User: A lone tyrosine, set on a strand, is the only aromatic residue at this site on a PqqD family protein. The binder is an antibody Fv.

The target sequence is: MQLSDRFAVSADVVAREVGGEMVLLDLSSGQYFGLDPVGGRIWELLAEGPRELAELCDSVEAEFEAPRDRIEADLLALAKQLKDQDLIVAA

The starting design is: VH: QVQLVQSGAEVKKPGSSVKVSCKASGGSISGSVVHWVRQAPGQGLEWMGGILPIFDLIDYNQRFKGRVTITADESTSTAYMELSSLRSEDTAVYYCARTKAGDSMFGPMQYWGQGTLVTVSS VL: DIVMTQTPLSLSVTPGQPASISCRSSQSLVAPNGEDRLHWYLQKPGQSPQLLIYFASNRASGVPDRFSGSGSGTDFTLKISRVEAEDVGVYYCMQSIQNPRTFGQGTKLEIK

Folding the sequences together gives this model.
């Protein structure tokens, strides 16, 4: 997994914001997933169209106060989790 | 502990409608599928439909062809099932049942209401 | 609609003896992730149904380990290793792979 990797959201996933958190439902597996506010924002950006992880880091850095190296580490970890759950796909 | 409490028994005439309520105590219904299942006297279980309130996903058994309307009010943690154009063969016990919140929408019906007897007689 | 066929429809068992109930579906109940979307319920006399087994082989909370589920695809079995008096009632299988959800006809278990 590299910051140059590009992803799109799975067509089988629906999302709804509840109380500042994002809830995802994979219609294929029937499973629910929760994202915190930062993860929810990343999901919204991906839902607009395919993105490189580096582009998502740029957006998070612009919107949230955190060191770039922490943003990159957390985003790589999140992307791996989402990909392992088939919630995002390579684009 | 989730408990599902349904509205009381009803006696109805053919051609009328009935609306059964199902109130969840001890938790919200928004993150679980609420199913409606009926059982005619001496018969098995028949699925009528279900609702997943958080995503507004609703589906019905086509056997009922638009006679069933399922709704939910998340503010009161209550689901409703309305059956219209009642016939004598609609005499049954009507159950609400739900999945555990956060579990798969293809999961089992974990919690069951006490049932509501609806008698349709001419 | 998926037809669920249970055998036997009635079962009379001496206390302490095993019991076995079969459920066959007209179509595969295996989801793309390998999950068998088949569940077992018990309806005791005068009560609402209660969950026994979910996803073919998982016991619900509070269900004694004398109950077990097995099978895959289209053929499923509920076993009771040693029947007790409290086990009387009607047993139903149900599929959740698609709508409408459908149940088997039920198997009535009685004590001899």

How do they meet?

Reply: All structures and binding outcomes here are computed, not measured. VH CDR2 lies against target strands carrying that tyrosine, Tyr32, along with Arg16 and several aliphatic residues. VH CDR3 and VL CDR1 approach the target loop around Ser29. Numbering is sequential along each chain, not by an antibody scheme.

User: The first round puts leucine in place of VH Asp56, which forms a salt bridge with target Arg16. Would the binder lose its grip?

Reply: No, its predicted grip stays about the same. Leucine only grazes Arg16, so the salt bridge seems to add little, perhaps because water competes for the charges. The starting design remains the baseline.

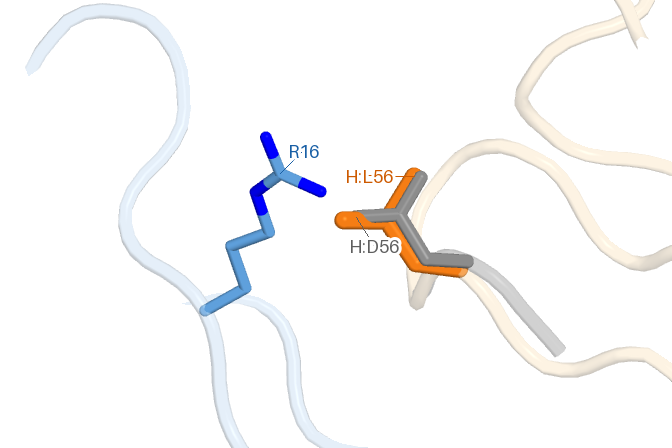
Leucine (orange) in place of VH Asp56 (gray), with target Arg16 (blue). Each close-up shows one of several predicted models, with close polar atoms joined by dashes; some don't hold up in repeat predictions, and the text doesn't count them.

User: What is the net effect of leucine in place of VH Gly31, which just brushes target Tyr32?

Reply: A net gain in predicted binding. Leucine rests against Tyr32, and VH Phe106 gains contact with target Leu27. A hydrophobic side chain probably covers surface that glycine leaves open. This substitution enters the baseline.

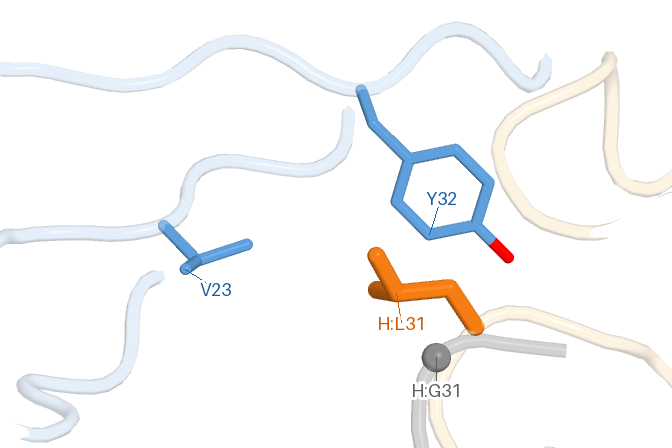
Leucine in place of VH Gly31, with target Val23 and Tyr32.

User: VH Ser104 hydrogen-bonds to the backbone of target Ser29. Does alanine in its place enhance binding?

Reply: No, it reduces predicted binding. Alanine only skims target Gly30. Losing the hydroxyl may be the cost, which a new backbone hydrogen bond from VH Leu31 to target Tyr32 does not offset. Serine stays.

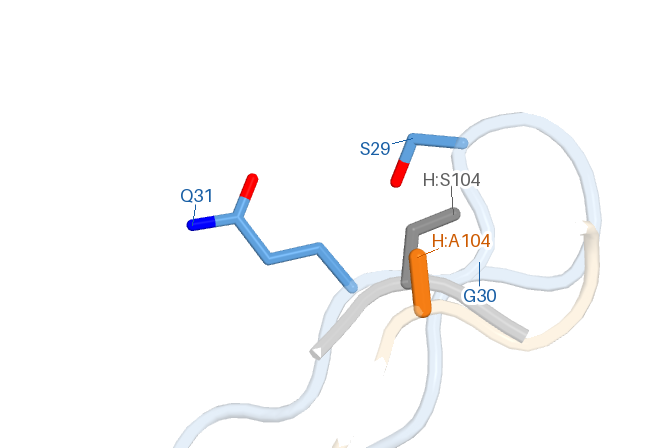
Alanine in place of VH Ser104, with target Ser29, Gly30 and Gln31.

User: VL Val30 has no lasting contact with the target. What does glutamate in its place do to binding?

Reply: Nothing notable; modelled binding holds steady. Glutamate does not engage the target either, so its charge presumably finds no partner there. The baseline is unchanged.

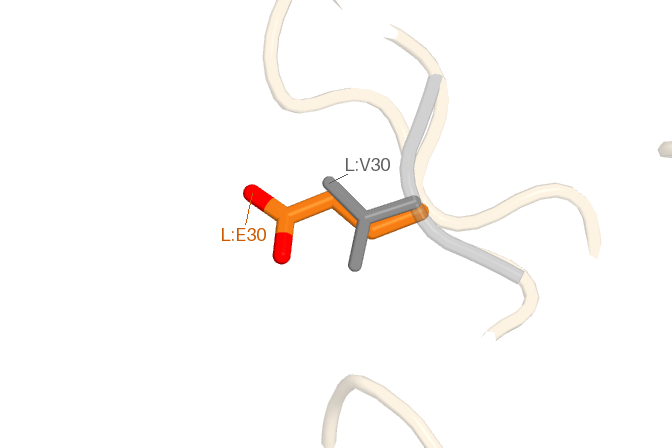
Glutamate in place of VL Val30, with no target residue near enough to show.

User: Can you tell me whether leucine in place of VH Gln110, also without a stable target contact, damages the interface?

Reply: No, binding is predicted to hold. Leucine stays clear of the target. VH Phe106 loses target Leu27, and VH Ser104 loses its hydrogen bond to the target Ser29 backbone while VL Arg37 gains one there. These shifts may roughly cancel. Glutamine is kept.

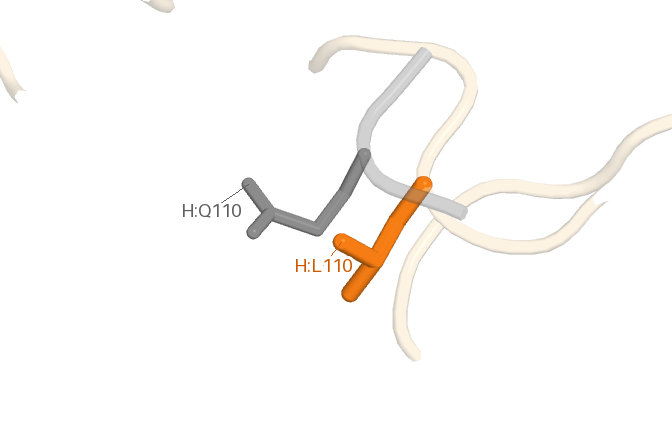
Leucine in place of VH Gln110, with no target residue close enough to draw.

User: VH Met105 lies against target Leu25, Leu27 and Gly30, with a backbone-to-backbone hydrogen bond to Gly30. Is isoleucine in its place likely to be harmful?

Reply: No, it is predicted to be beneficial. Isoleucine keeps that bond and the Leu25 and Gly30 contacts, and exchanges Leu27 for target Tyr32. VH Leu31 gains a backbone hydrogen bond to Tyr32, while VH Leu52 eases off that ring and VH Ser104 loses its bond to target Ser29. The stiffer, branched side chain may fit the strand surface better than flexible methionine. Ile105 joins Leu31 in the baseline.

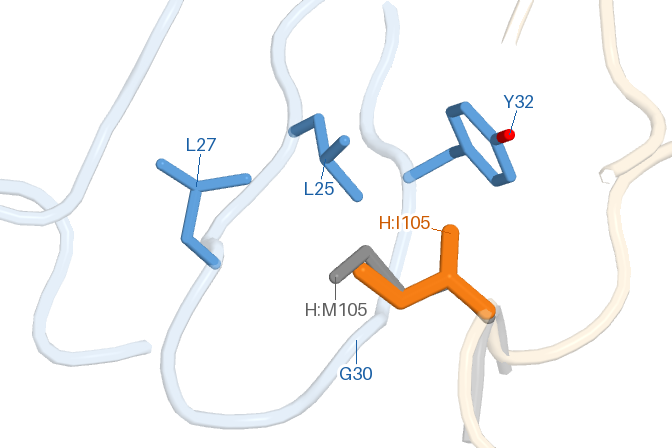
Isoleucine in place of VH Met105, with target Leu25, Leu27, Gly30 and Tyr32.

User: With serine in place of VL Pro32, which makes no persistent target contact, would the binder lose its grip?

Reply: No, its computed grip is much the same. Serine also stays off the target, which suggests the interface does not depend on proline's rigidity here. The baseline stands.

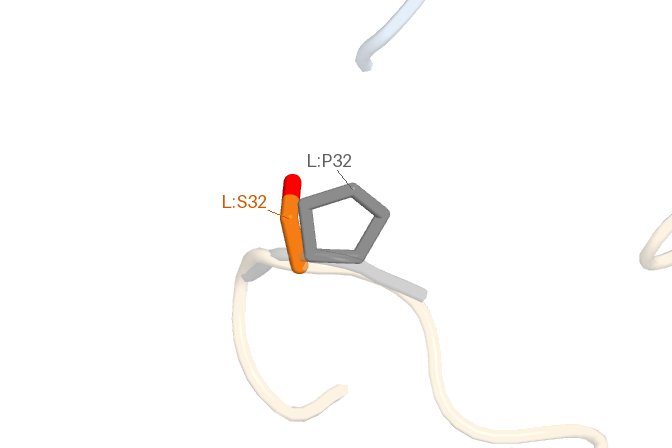
Serine in place of VL Pro32, with no target residue within drawing range.

User: VH Leu52 now lightly touches target Leu25 and Tyr32. What is the net effect of tyrosine in its place?

Reply: A net loss in predicted binding. The tyrosine only grazes Leu25. VH Phe55 gains contact with Tyr32, but backbone hydrogen bonds vanish between VH Leu31 and Tyr32 and between VH Ile54 and target Arg16. The larger ring may nudge its neighbours out of position. Leucine stays.

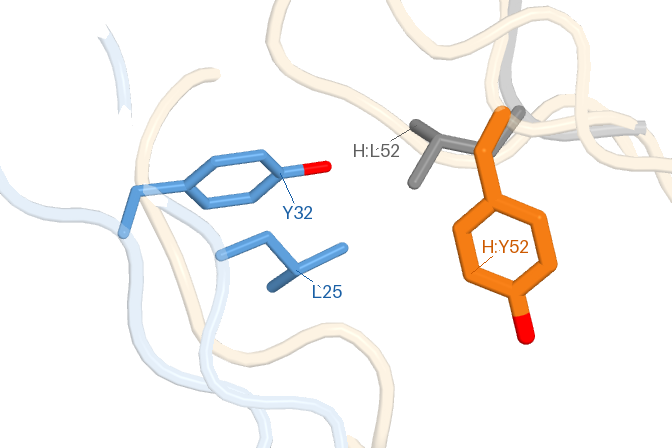
Tyrosine in place of VH Leu52, with target Leu25 and Tyr32.

User: This round has threonine in place of VH Ile58, which has no regular target partner. Does it enhance binding?

Reply: No, predicted binding is essentially unaltered. Threonine finds no partner either, so this position appears to lie outside the working face of CDR2. It is not carried forward.

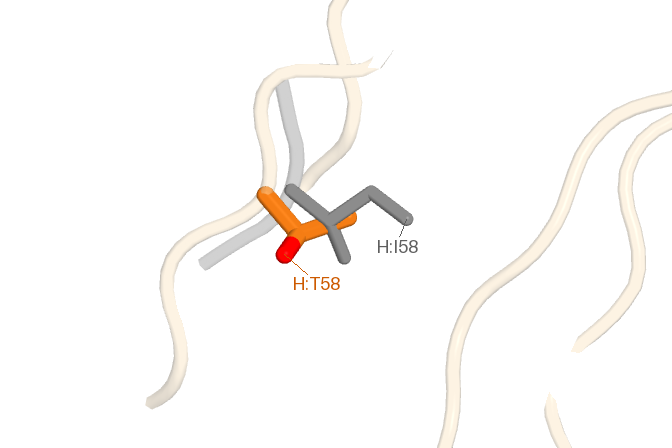
Threonine in place of VH Ile58, with no target residue near enough to show.

User: VH Phe55 nestles against target Val14, Ala15, Arg16, Val23 and Leu25. What does valine in its place do?

Reply: It weakens predicted binding. Valine retains only Val14. VH Leu52 settles against Leu25, and VH Ile54 shifts its packing from Val23 to Arg16. Valine is probably too small to span the patch that the ring covers. Phenylalanine stays.

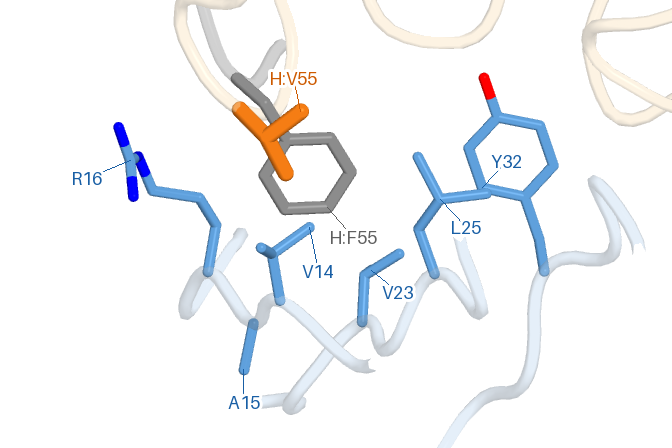
Valine in place of VH Phe55, with target Val14, Ala15, Arg16, Val23, Leu25 and Tyr32.

User: Can you tell me whether isoleucine in place of VH Phe55, on that same patch, damages the interface?

Reply: Yes, binding is predicted to suffer greatly. Isoleucine too holds only target Val14. Hydrophobicity alone seems insufficient without the ring's breadth, though the contacts do not explain why this loss is larger than valine's. The baseline keeps phenylalanine.

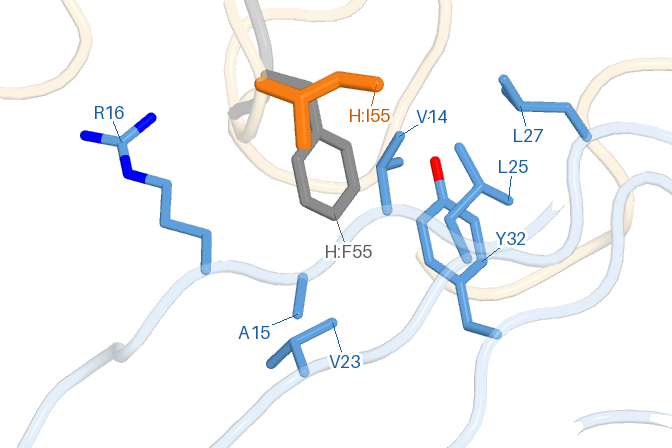
Isoleucine in place of VH Phe55, with target Val14, Ala15, Arg16, Val23, Leu25, Leu27 and Tyr32.

User: VH Ile54 contacts target Val23 and makes a backbone hydrogen bond with target Arg16. Is aspartate in its place likely to be harmful?

Reply: No, it is expected to be beneficial. Aspartate sits against target Val18, and VH Phe55 takes over the backbone bond to Arg16. VH Leu52 regains target Tyr32, while VH Leu31 reaches Val18 and gives up its hydrogen bond to Tyr32. No salt bridge appears, so the gain may come from the neighbours settling around a shorter side chain. Asp54 joins the baseline.

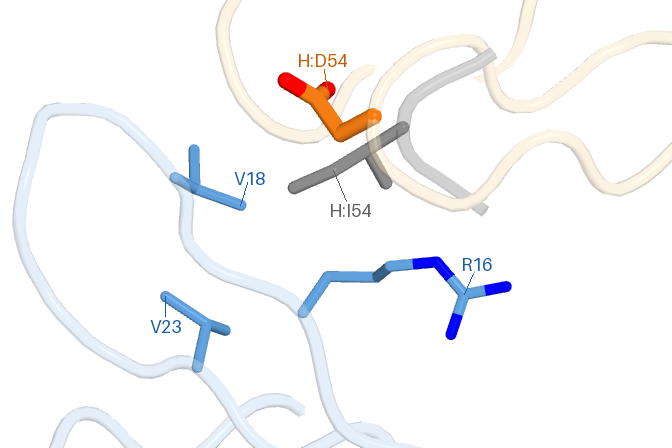
Aspartate in place of VH Ile54, with target Arg16, Val18 and Val23.

User: VH Phe106 covers target Leu27, Ser29 and Gly30. With leucine in its place, would the binder lose its grip?

Reply: Yes, its predicted grip loosens. Leucine keeps Ser29 and Gly30 but misses Leu27. VH Ser104 gains a hydrogen bond to the Gly30 backbone, and VL Arg37 moves its bond from the backbone of target Ser28 to that of Ser29. The ring's reach across the loop probably matters. Phenylalanine is retained.

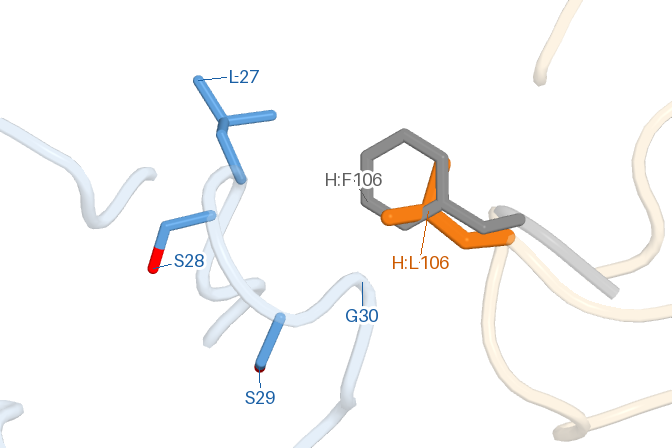
Leucine in place of VH Phe106, with target Leu27, Ser28, Ser29 and Gly30.

User: What is the net effect of valine in place of VH Leu57, which only skims target Leu25 and Leu27?

Reply: A net loss in modelled binding. Valine has no lasting target contact, although VH Ser104 gains a hydrogen bond to the target Gly30 backbone. Even light hydrophobic contact may be worth having, and valine seems too short to supply it. Leucine stays.

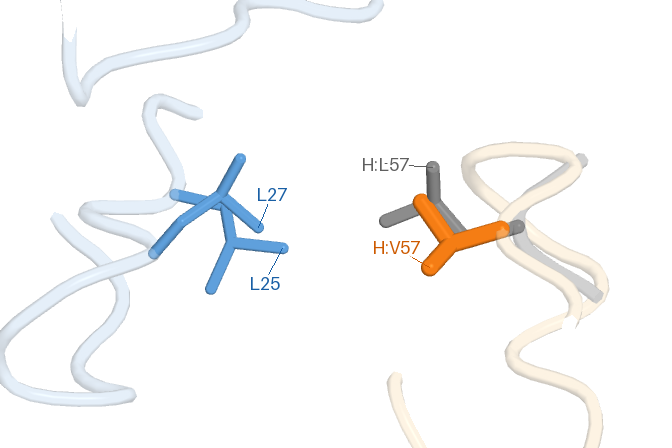
Valine in place of VH Leu57, with target Leu25 and Leu27.

User: VH Leu31 now rests against target Val18, Val23 and Tyr32. Does asparagine in its place enhance binding?

Reply: No, it sharply reduces predicted binding. Asparagine keeps Tyr32 but loses the valines. It is close to leucine in size, so its polar amide is probably a poor match for this surface. Together with glycine's result, that suggests the position needs nonpolar bulk. The baseline keeps leucine.

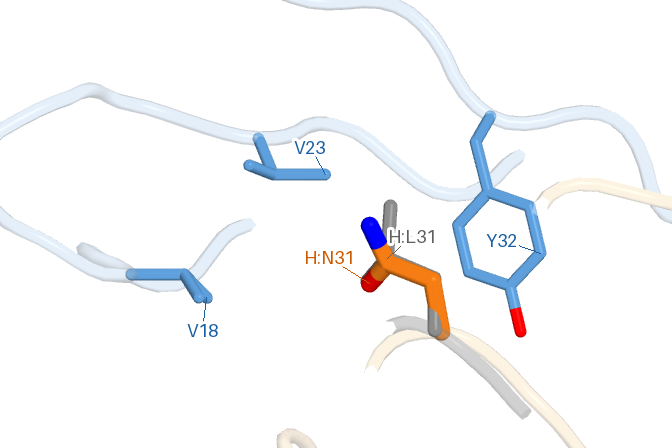
Asparagine in place of VH Leu31, with target Val18, Val23 and Tyr32.

User: Which design ranks best overall?

Reply: The one with leucine in place of Gly31, aspartate in place of Ile54 and isoleucine in place of Met105, all in VH. Its predicted binding is far better than the starting design's, and its interface is modelled with confidence.

Its sequence is: VH: QVQLVQSGAEVKKPGSSVKVSCKASGGSISLSVVHWVRQAPGQGLEWMGGILPDFDLIDYNQRFKGRVTITADESTSTAYMELSSLRSEDTAVYYCARTKAGDSIFGPMQYWGQGTLVTVSS VL: DIVMTQTPLSLSVTPGQPASISCRSSQSLVAPNGEDRLHWYLQKPGQSPQLLIYFASNRASGVPDRFSGSGSGTDFTLKISRVEAEDVGVYYCMQSIQNPRTFGQGTKLEIK

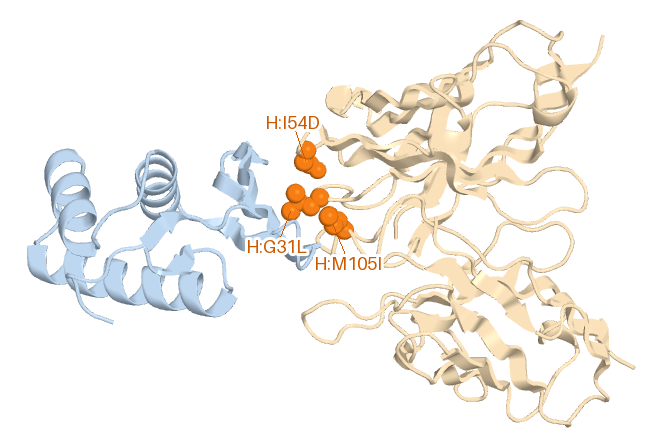
The whole final complex, with the target pale blue, the binder pale orange and side chains that differ from the start as orange spheres.

User: What does this target want from a binder?

Reply: The predictions favor well-fitted hydrophobic cover of its strands, supplied by VH. Position 55 wants a broad aromatic ring across target Val14, Ala15, Arg16, Val23, Leu25 and Tyr32, and position 31 wants leucine against target Val18, Val23 and Tyr32. Isoleucine beats methionine at VH 105, where the backbone pairs with target Gly30. Leucine suits VH 52 and 57, yet aspartate beats isoleucine at VH 54, so more hydrophobic is not always better.

At the target loop, they favor VH Phe106 reaching Leu27, and a hydroxyl at VH 104, which in the best design bonds to the target Ser29 backbone as VL Arg37 does to that of Ser28.

The substitutions at VH 56, 58 and 110 and VL 30 and 32 make little predicted difference. The choices to avoid, on these predictions, are all in VH: smaller aliphatic residues for the rings at 55 and 106, glycine or asparagine at 31, tyrosine at 52, valine at 57 and alanine at 104.